The target is a Fido domain-containing protein from Halobacteria.

Target sequence: MSDELPTAKEILATHELVEEHWDLKYRGTRVAAPRLKFKRLLRRVSESEPVYPRAAALLREIATEHYFEDGNKRTAWLTMRDYLDRHGEKPADTGETAVQVMKRIRRFDTEELAIWLVTGDLDHDKLEP

Starting antibody Fv, with VH and VL each numbered sequentially: VH: QVQLQESGPGLVKPSETLSLTCTVSGFSDSSYRLHWVRQAPGKGLEWLGVISGGGSTYYNTPFTSRLTISVDTSKNQFSLKLSSVTAADTAVYYCARADNDVLLHWGQGTLVTVSS VL: EIVLTQSPDFQSVTPKEKVTITCRASQSVGKILHWYQQKPDQSPKLLIKHASELESGIPSRFSGSGSGTDFTLTINSLEAEDAATYYCQQRWYKPYTFGQGTKLEIK

Backbone model:
């Protein structure tokens, strides 16, 4: 059976929950035609194999591509977590280390993030300021 | 410590539905991930599927039309139903609880024989 | 689907000898490959995770190595209690798959 990637509508809905839950100062999308942009993102993500490689691609892409005025990292995290949950999975690391990884996410490529999501292993030197 | 126990009828007739229960004890866990694995007599291990804490499931491709995995969170019980069984479904069925990407805690297994 | 091919299918071994079991993946699974031991009439037991990490409580005579497509489980001084069937499993890509198994018997 094929993988259950989120839809563009679901990513947008996840962001709306982030806006409400954290009462964000800056709201909405930063890009024109957000549904189209998310469909293109999902096509790129689908080039990876399920499950953790795709989860990492969703996380990195949404966290770094600034689709939203604010809340990009939280939206990325929740989108990735929901994707893993749909497949009976969860990220290995959800504590303080995960916060530090998200702050420095550009330092990690998608493969490194996938390994981290499945095992908790990462290059801790990349977490230094 | 985490303990898992499979239960269900040992004999199921062809074309009927195989139904098993896995009871989890020794650990209160709302974020569980539980897998089902089977092993035909004299054969290797075959992964069937997984269920997450939210009730979401993912099934191995050959089973997507016949397999249902579910959970009753009030009883810490997981169920497996496999419809339209044949002799090829005769196997020992295991439930296993994942620790991240490894299947760390396994039940003892229960043999289900599909026979007239 | 990732096919894991183990070698050998079966081996009769003498105690104290070194035993090597291989697992080859049809495409790279990185380090997300695990080894399980299954003794007769028992459930599988995790031995090694992530290709080379020995699980807590497993004797140090067991070791694992490899990454990508080629993996090895080694028992450096076989003991009689190691007579069992050994399975590799990959968990990098769905569906998750097991190797066909390698049965070790004592001579």
């Amino acid at each position: 059976m094929s993988d259950e990637l989120p839809t563009a509508k679901e990513i947008l809905a996840t962001h709306e929950l982030v806006e409400e839950h954290w009462d964000l100062k800056y709201r909405g999308t930063r890009v024109a035609a957000p549904r189209l942009k998310f469909k293109r993102l999902l096509r790129r993500v689908s080039e990876s194999e399920p499950v953790y490689p795709r989860a990492a691609a969703l996380l990195r892409e949404i966290a770094t591509e600034h689709y939203f005025e604010d809340g990009n990292k939280r939206t990325a995290w929740l989108t990735m977590r929901d994707y893993l949950d749909r497949h009976g999975e969860k990220p290995a690391d959800t504590g303080e280390t995960a916060v530090q990884v998200m702050k420095r996410i550009r330092r990690f490529d998608t493969e490194e993030l996938a390994i981290w999501l499945v095992t908790g292993d990462l290059d801790h030197d990349k977490l230094e300021p | 410590q985490v303990q898992l126990q499979e239960s269900g009828p040992g004999l199921v007739k062809p074309s009927e539905t195989l139904s098993l229960t896995c009871t989890v004890s020794g650990f209160s866990d709302s974020s569980y991930r539980l897998h089902w694995v089977r092993q035909a007599p004299g054969k290797g291990l075959e992964w069937l599927g997984v269920i997450s804490g939210g009730g979401s499931t993912y099934y191995n491709t050959p089973f997507t039309s016949r397999l249902t995995i579910s959970v009753d969170t009030s009883k810490n019980q997981f169920s497996l139903k496999l419809s339209s069984v044949t002799a090829a479904d005769t196997a020992v069925y295991y439930c296993a609880r994942a620790d991240n990407d490894v299947l760390l805690h396994w039940g003892q297994g229960t043999l289900v024989t599909v026979s007239s | 689907e990732i096919v894991l091919t183990q070698s050998p299918d079966f081996q009769s071994v003498t105690p104290k000898e070194k035993v090597t079991i291989t697992c080859r993946a049809s495409q790279s699974v990185g380090k997300i490959l695990h080894w399980y031991q299954q003794k007769p009439d028992q459930s599988p037991k995790l031995l090694i995770k992530h290709a080379s990490e020995l699980e807590s409580g497993i004797p140090s005579r067991f070791s694992g190595s490899g990454s990508g497509t080629d993996f090895t489980l080694t028992i450096n001084s076989l003991e009689a209690e190691d007579a069992a069937t050994y399975y590799c499993q990959q968990r990098w890509y769905k569906p998750y798959t097991f190797g066909q198994g390698t049965k070790l018997e004592i001579k």

All structures and binding outcomes described here are computed predictions rather than measurements.

## Candidate 1

Could VH Ser52→Lys together with VH Asn100→Val boost binding to the target?

No, the pair is predicted to reduce binding. In the starting design, VH Ser52 lies against target Gly88 and VH Asn100 against target Ala92, both in one target loop. The variant cannot be placed reliably on the target. A long lysine may crowd that loop, or the branched valine may fit poorly, but the two effects cannot be separated. The starting design remains the current lead.

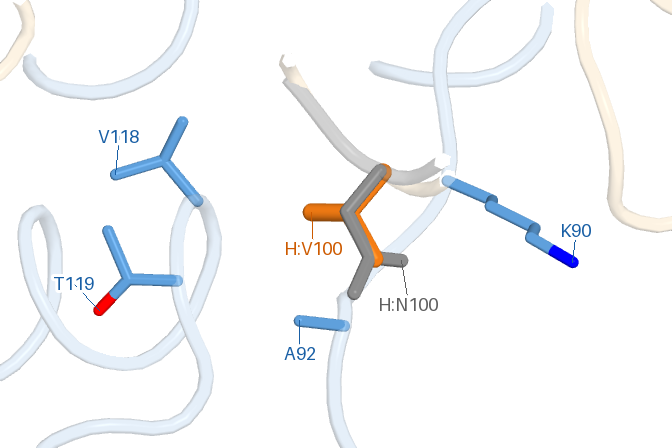
VH Asn100→Val, laid onto the earlier design's pose, with the old side chain gray, the new one orange, and target Lys90, Ala92, Val118 and Thr119 blue. Throughout, dashed lines are the polar contacts of just the one model drawn; a bond that most other predictions lack is treated as absent in the text.

## Candidate 2

Does combining VH Thr57→Val with VL Lys94→Asn favour or disfavour binding?

It favours predicted binding, and both changes enter the current lead. VH residue 57 only grazes target Arg86, before and after. In CDR-L3, VL Lys94 rests on target Val51 and His87 and hydrogen-bonds to the backbones of Pro50 and His87, whereas asparagine keeps just the Val51 contact. These thinner contacts do not explain the gain, and neither change can be credited alone.

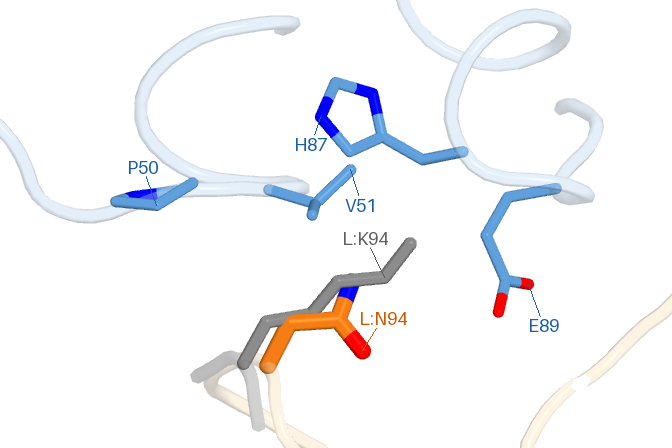
VL Lys94→Asn beside target Pro50, Val51, His87 and Glu89.

## Candidate 3

How would VH Ser56→Arg change the binder's engagement with the target?

It weakens modelled engagement, so serine stays. VH Ser56, in CDR-H2, hydrogen-bonds to both the side chain and backbone of target Asp85. Arginine trades those bonds for salt bridges with target Asp82 and Asp85, but brings its positive charge close to target Arg86. VH Arg33 also loses a hydrogen bond to target Tyr52. The repulsion and lost bonds probably outweigh the new salt bridges.

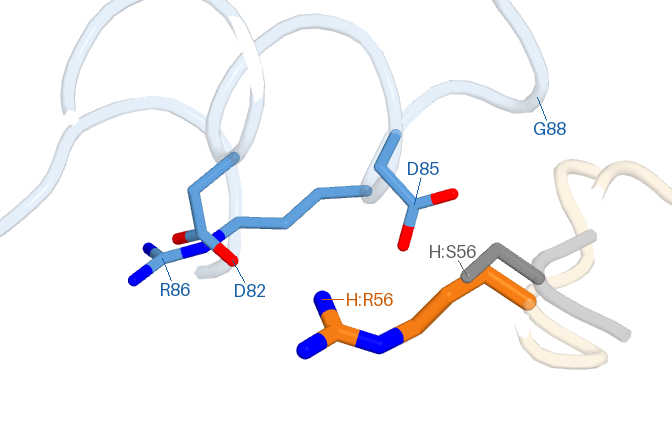
VH Ser56→Arg with target Asp82, Asp85, Arg86 and Gly88.

## Candidate 4

What does VH Asp101→Glu do to recognition of the target?

Recognition is predicted to suffer greatly, and the current lead stands. VH Asp101, in CDR-H3, sits against target Val118, while the glutamate variant has no dependable bound structure. Glutamate keeps the charge and adds one methylene, which suggests that side-chain length matters here.

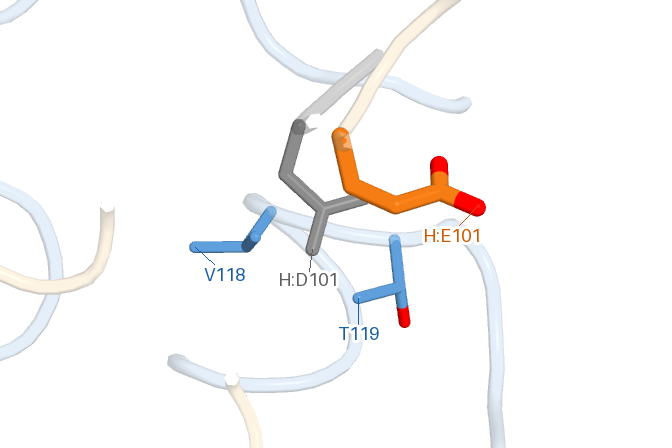
VH Asp101→Glu near target Val118 and Thr119.

## Candidate 5

How does VL Asn94→Gln rate as a modification?

Beneficial, according to the prediction, and glutamine joins the current lead. Asparagine touches only target Val51. Glutamine, one methylene longer, keeps that contact, reaches target His87 and hydrogen-bonds to its backbone. This reach plausibly offsets two hydrogen bonds lost elsewhere, from VH Arg33 to target Tyr52 and from VH Ser56 to the backbone of target Asp85. The original lysine also reaches His87, so a neutral side chain may be part of the advantage.

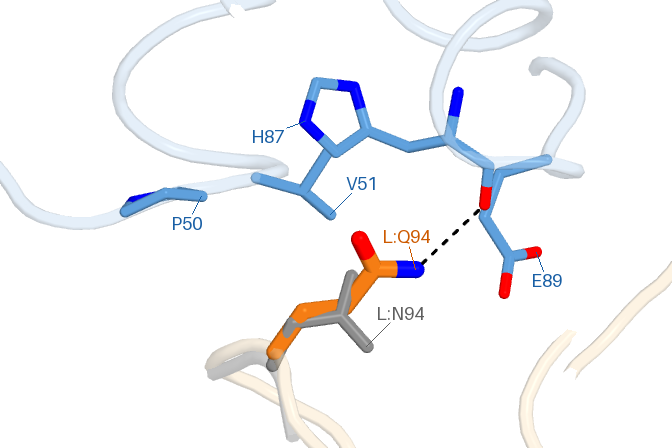
VL Asn94→Gln beside target Pro50, Val51, His87 and Glu89.

## Candidate 6

Could VH Ser56→Asp with VH Tyr58→Phe strengthen binding?

No, predicted binding stays about level, and neither change is kept. Aspartate still touches target Asp85, but replaces serine's hydrogen bond with a meeting of like charges. Phenylalanine lies against target His87 as tyrosine does, suggesting that the ring supplies this contact. The contacts leave unclear why the charge repulsion has no evident cost.

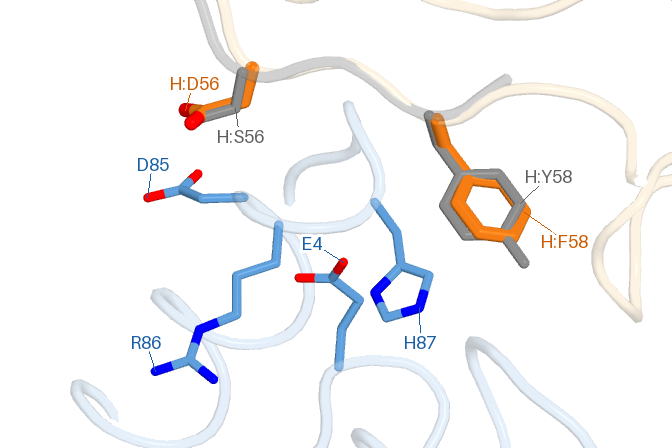
VH Tyr58→Phe and VH Ser56→Asp with target Glu4, Asp85, Arg86 and His87.

## Candidate 7

Is binding favoured or disfavoured by VH Asp101→Glu plus VL Trp92→Met?

It is disfavoured in the model, so the current lead is unchanged. VL Trp92 spreads across target Tyr52, Pro53, Ala114, Ile115 and Val118. Methionine covers only Pro53 and Ala114, adding a backbone hydrogen bond with Tyr52. VH Glu101 keeps aspartate's contact with target Val118. Elsewhere, VL Lys31 settles against target Asp121, and VH Asn100 leaves target Ala92. Glutamate is the likelier cause, given its effect alone, though why this pair fares less badly is uncertain.

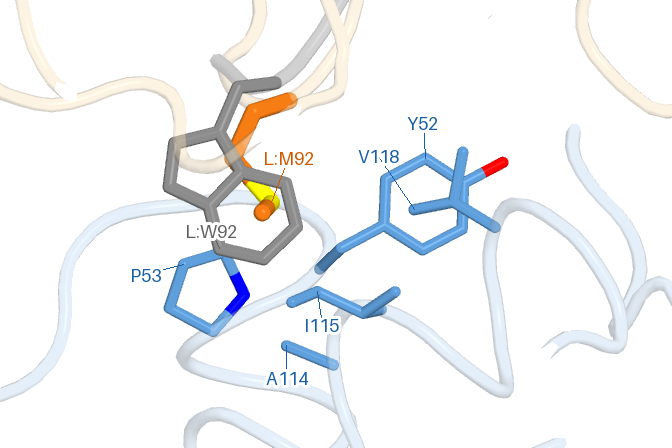
VL Trp92→Met among target Tyr52, Pro53, Ala114, Ile115 and Val118.

## Candidate 8

How would VH Ser52→Thr and VL Tyr93→Phe alter engagement?

They leave computed engagement essentially unchanged and are not carried forward. Threonine meets target Gly88 as serine does, and phenylalanine keeps tyrosine's contact with target Glu49. The interface seems to tolerate an extra methyl at the first site together with a missing hydroxyl at the second.

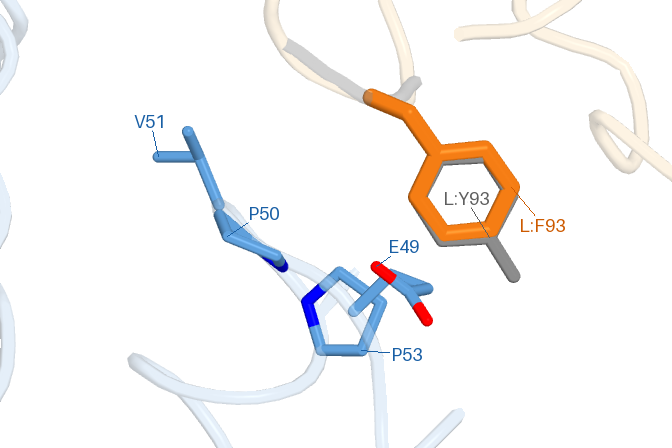
VL Tyr93→Phe near target Glu49, Pro50, Val51 and Pro53.

## Candidate 9

What is the effect of VH Val57→Thr and VL Trp92→Leu on recognition?

Predicted recognition improves, and this candidate becomes the current lead. The restored VH Thr57 only brushes target Arg86 and Gly88. VL Leu92 keeps just target Pro53 from tryptophan's broad footprint, while VL Ile32 gains a contact with target Ile115. A smaller hydrophobic side chain may let CDR-L1 settle closer to this nonpolar helical patch, although neither change is tested alone.

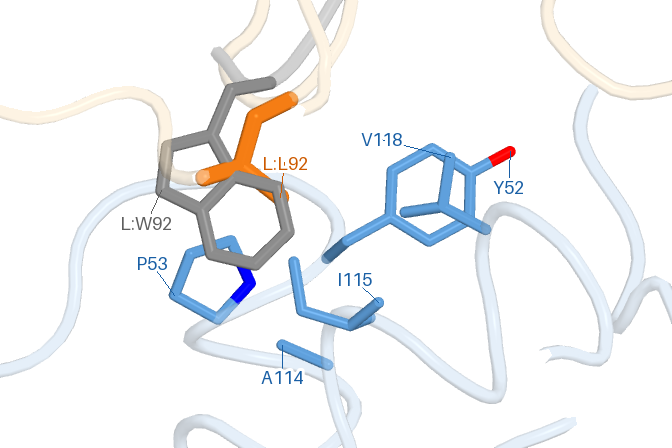
VL Trp92→Leu among target Tyr52, Pro53, Ala114, Ile115 and Val118.

## Candidate 10

How should VH Ser31→Met with VH Tyr58→Phe be rated?

Harmful, by the model's estimate, so both are set aside. VH Ser31, in CDR-H1, touches target Lys90, whereas methionine finds no lasting partner. VH Phe58 again preserves the contact with target His87. Since phenylalanine also appears in the level Candidate 6, suspicion falls on the methionine, without proof.

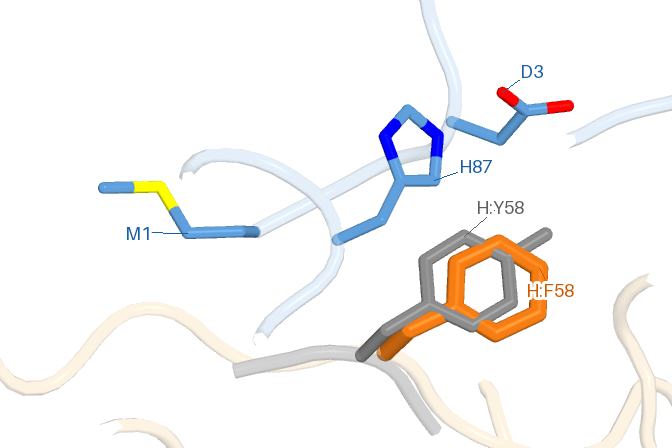
VH Tyr58→Phe with target Met1, Asp3 and His87.

## Candidate 11

Could VH Asp101→Leu raise the binder's affinity?

No, predicted binding drops sharply, and aspartate stays. Leucine might seem a natural partner for target Val118, which aspartate touches, yet the model finds no convincing way to dock the variant. Together with the glutamate result, this suggests that the position needs a side chain that is both short and polar.

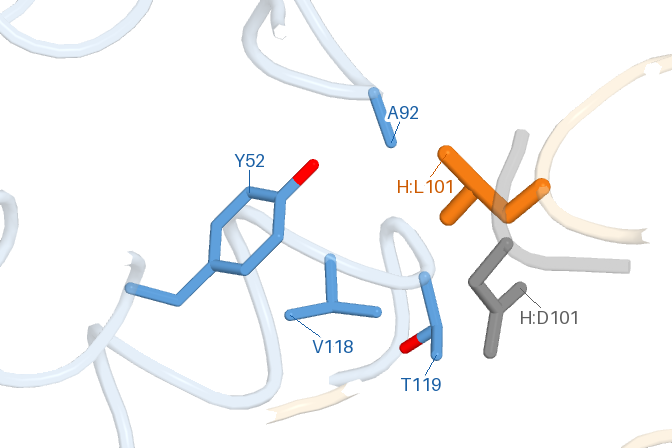
VH Asp101→Leu near target Tyr52, Ala92, Val118 and Thr119.

## Candidate 12

Does VH Thr57→Ala with VH Asp101→Asn favour or disfavour binding?

It is predicted to do neither, and the current lead holds. VH Ala57 stays at the fringe, just reaching target Arg86. VH Asn101 keeps the contact with target Val118 and adds a hydrogen bond to its backbone. Asparagine is nearly aspartate's shape but neutral, so size and polarity appear to matter more here than charge.

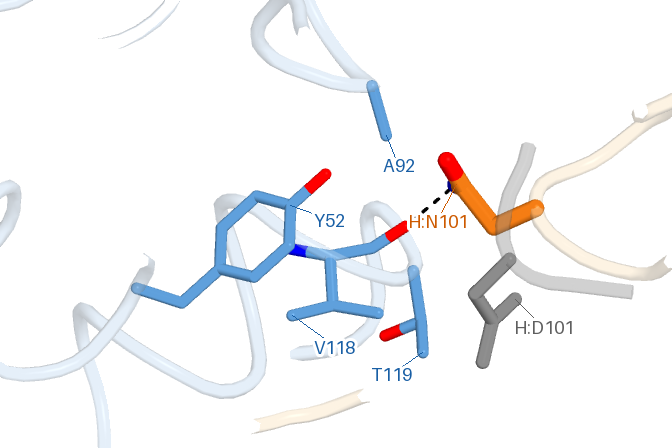
VH Asp101→Asn near target Tyr52, Ala92, Val118 and Thr119.

## Candidate 13

How would engagement respond to VH Asp101→Leu combined with VL Lys31→Arg?

Modelled engagement weakens severely, and neither change is kept. In the current lead, VH Asp101 touches target Val118 and VL Lys31 forms a salt bridge with target Asp121. The variant's placement is too uncertain to assign contacts. Leucine alone causes a large loss, so it probably accounts for this one, and arginine does not rescue it.

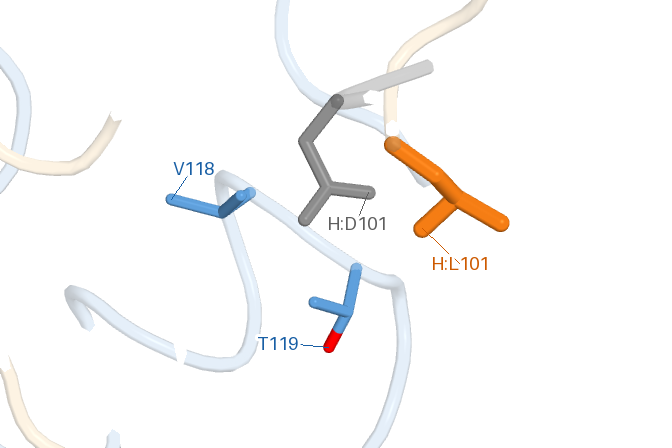
VH Asp101→Leu beside target Val118 and Thr119.

## Candidate 14

How well does the binder recognise the target after VH Ser30→Leu and VH Val50→Trp?

Recognition is expected to suffer greatly, so the current lead stays. VH Ser30 has no consistent target contact, while VH Val50 lies directly against target Gly88. No trustworthy complex emerges for the variant. A bulky tryptophan crowding the target loop is a plausible cause, though the leucine may contribute.

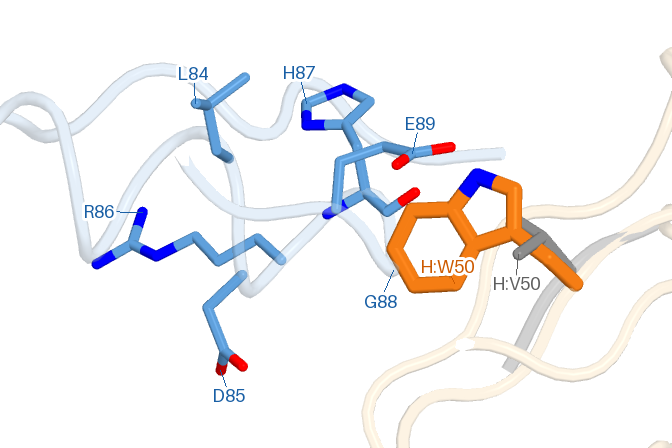
VH Val50→Trp, laid onto the earlier design's pose, with target residues Leu84 through Glu89.

## What the predictions favour

Candidate 9 is the best design overall, with a confidently modelled interface and far better predicted binding than the start. Its net changes are VL Trp92→Leu and VL Lys94→Gln.

Final sequence: VH: QVQLQESGPGLVKPSETLSLTCTVSGFSDSSYRLHWVRQAPGKGLEWLGVISGGGSTYYNTPFTSRLTISVDTSKNQFSLKLSSVTAADTAVYYCARADNDVLLHWGQGTLVTVSS VL: EIVLTQSPDFQSVTPKEKVTITCRASQSVGKILHWYQQKPDQSPKLLIKHASELESGIPSRFSGSGSGTDFTLTINSLEAEDAATYYCQQRLYQPYTFGQGTKLEIK

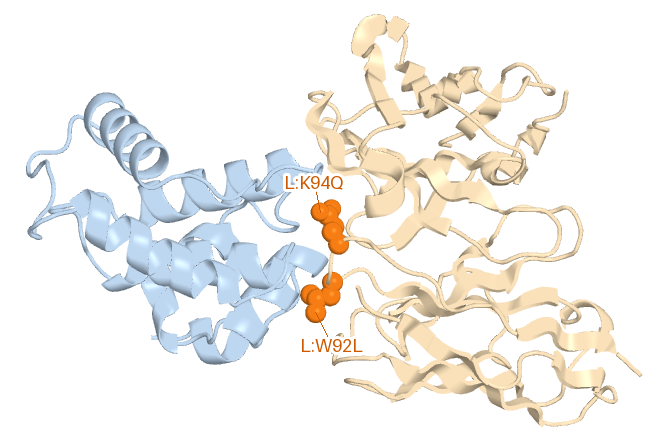
The whole final complex, with the target pale blue, the binder pale orange, and side chains that differ from the start as orange spheres.

The modelled interface centres on target His87 to Lys90. Target Glu89 takes salt bridges from VH Arg33 and VL Arg91 and a hydrogen bond from VL Tyr96, none of which is varied here. Around them, the predictions favour small side chains at VH 31, 50, 52 and 56, and accept either tyrosine or phenylalanine at VH 58 against target His87.

At VL 94 they favour glutamine, neutral and long enough to span target Val51 and His87. At VL 92 the best design has a medium hydrophobic residue on target Pro53, with VL Ile32 covering target Ile115 and Val118 and VL Lys31 pairing with target Asp121. At VH 101 they favour a short polar residue, aspartate or apparently asparagine.

The clearest things to avoid are leucine or glutamate at VH 101 and arginine at VH 56. Paired changes also argue, less directly, against large side chains facing target Gly88 and Lys90.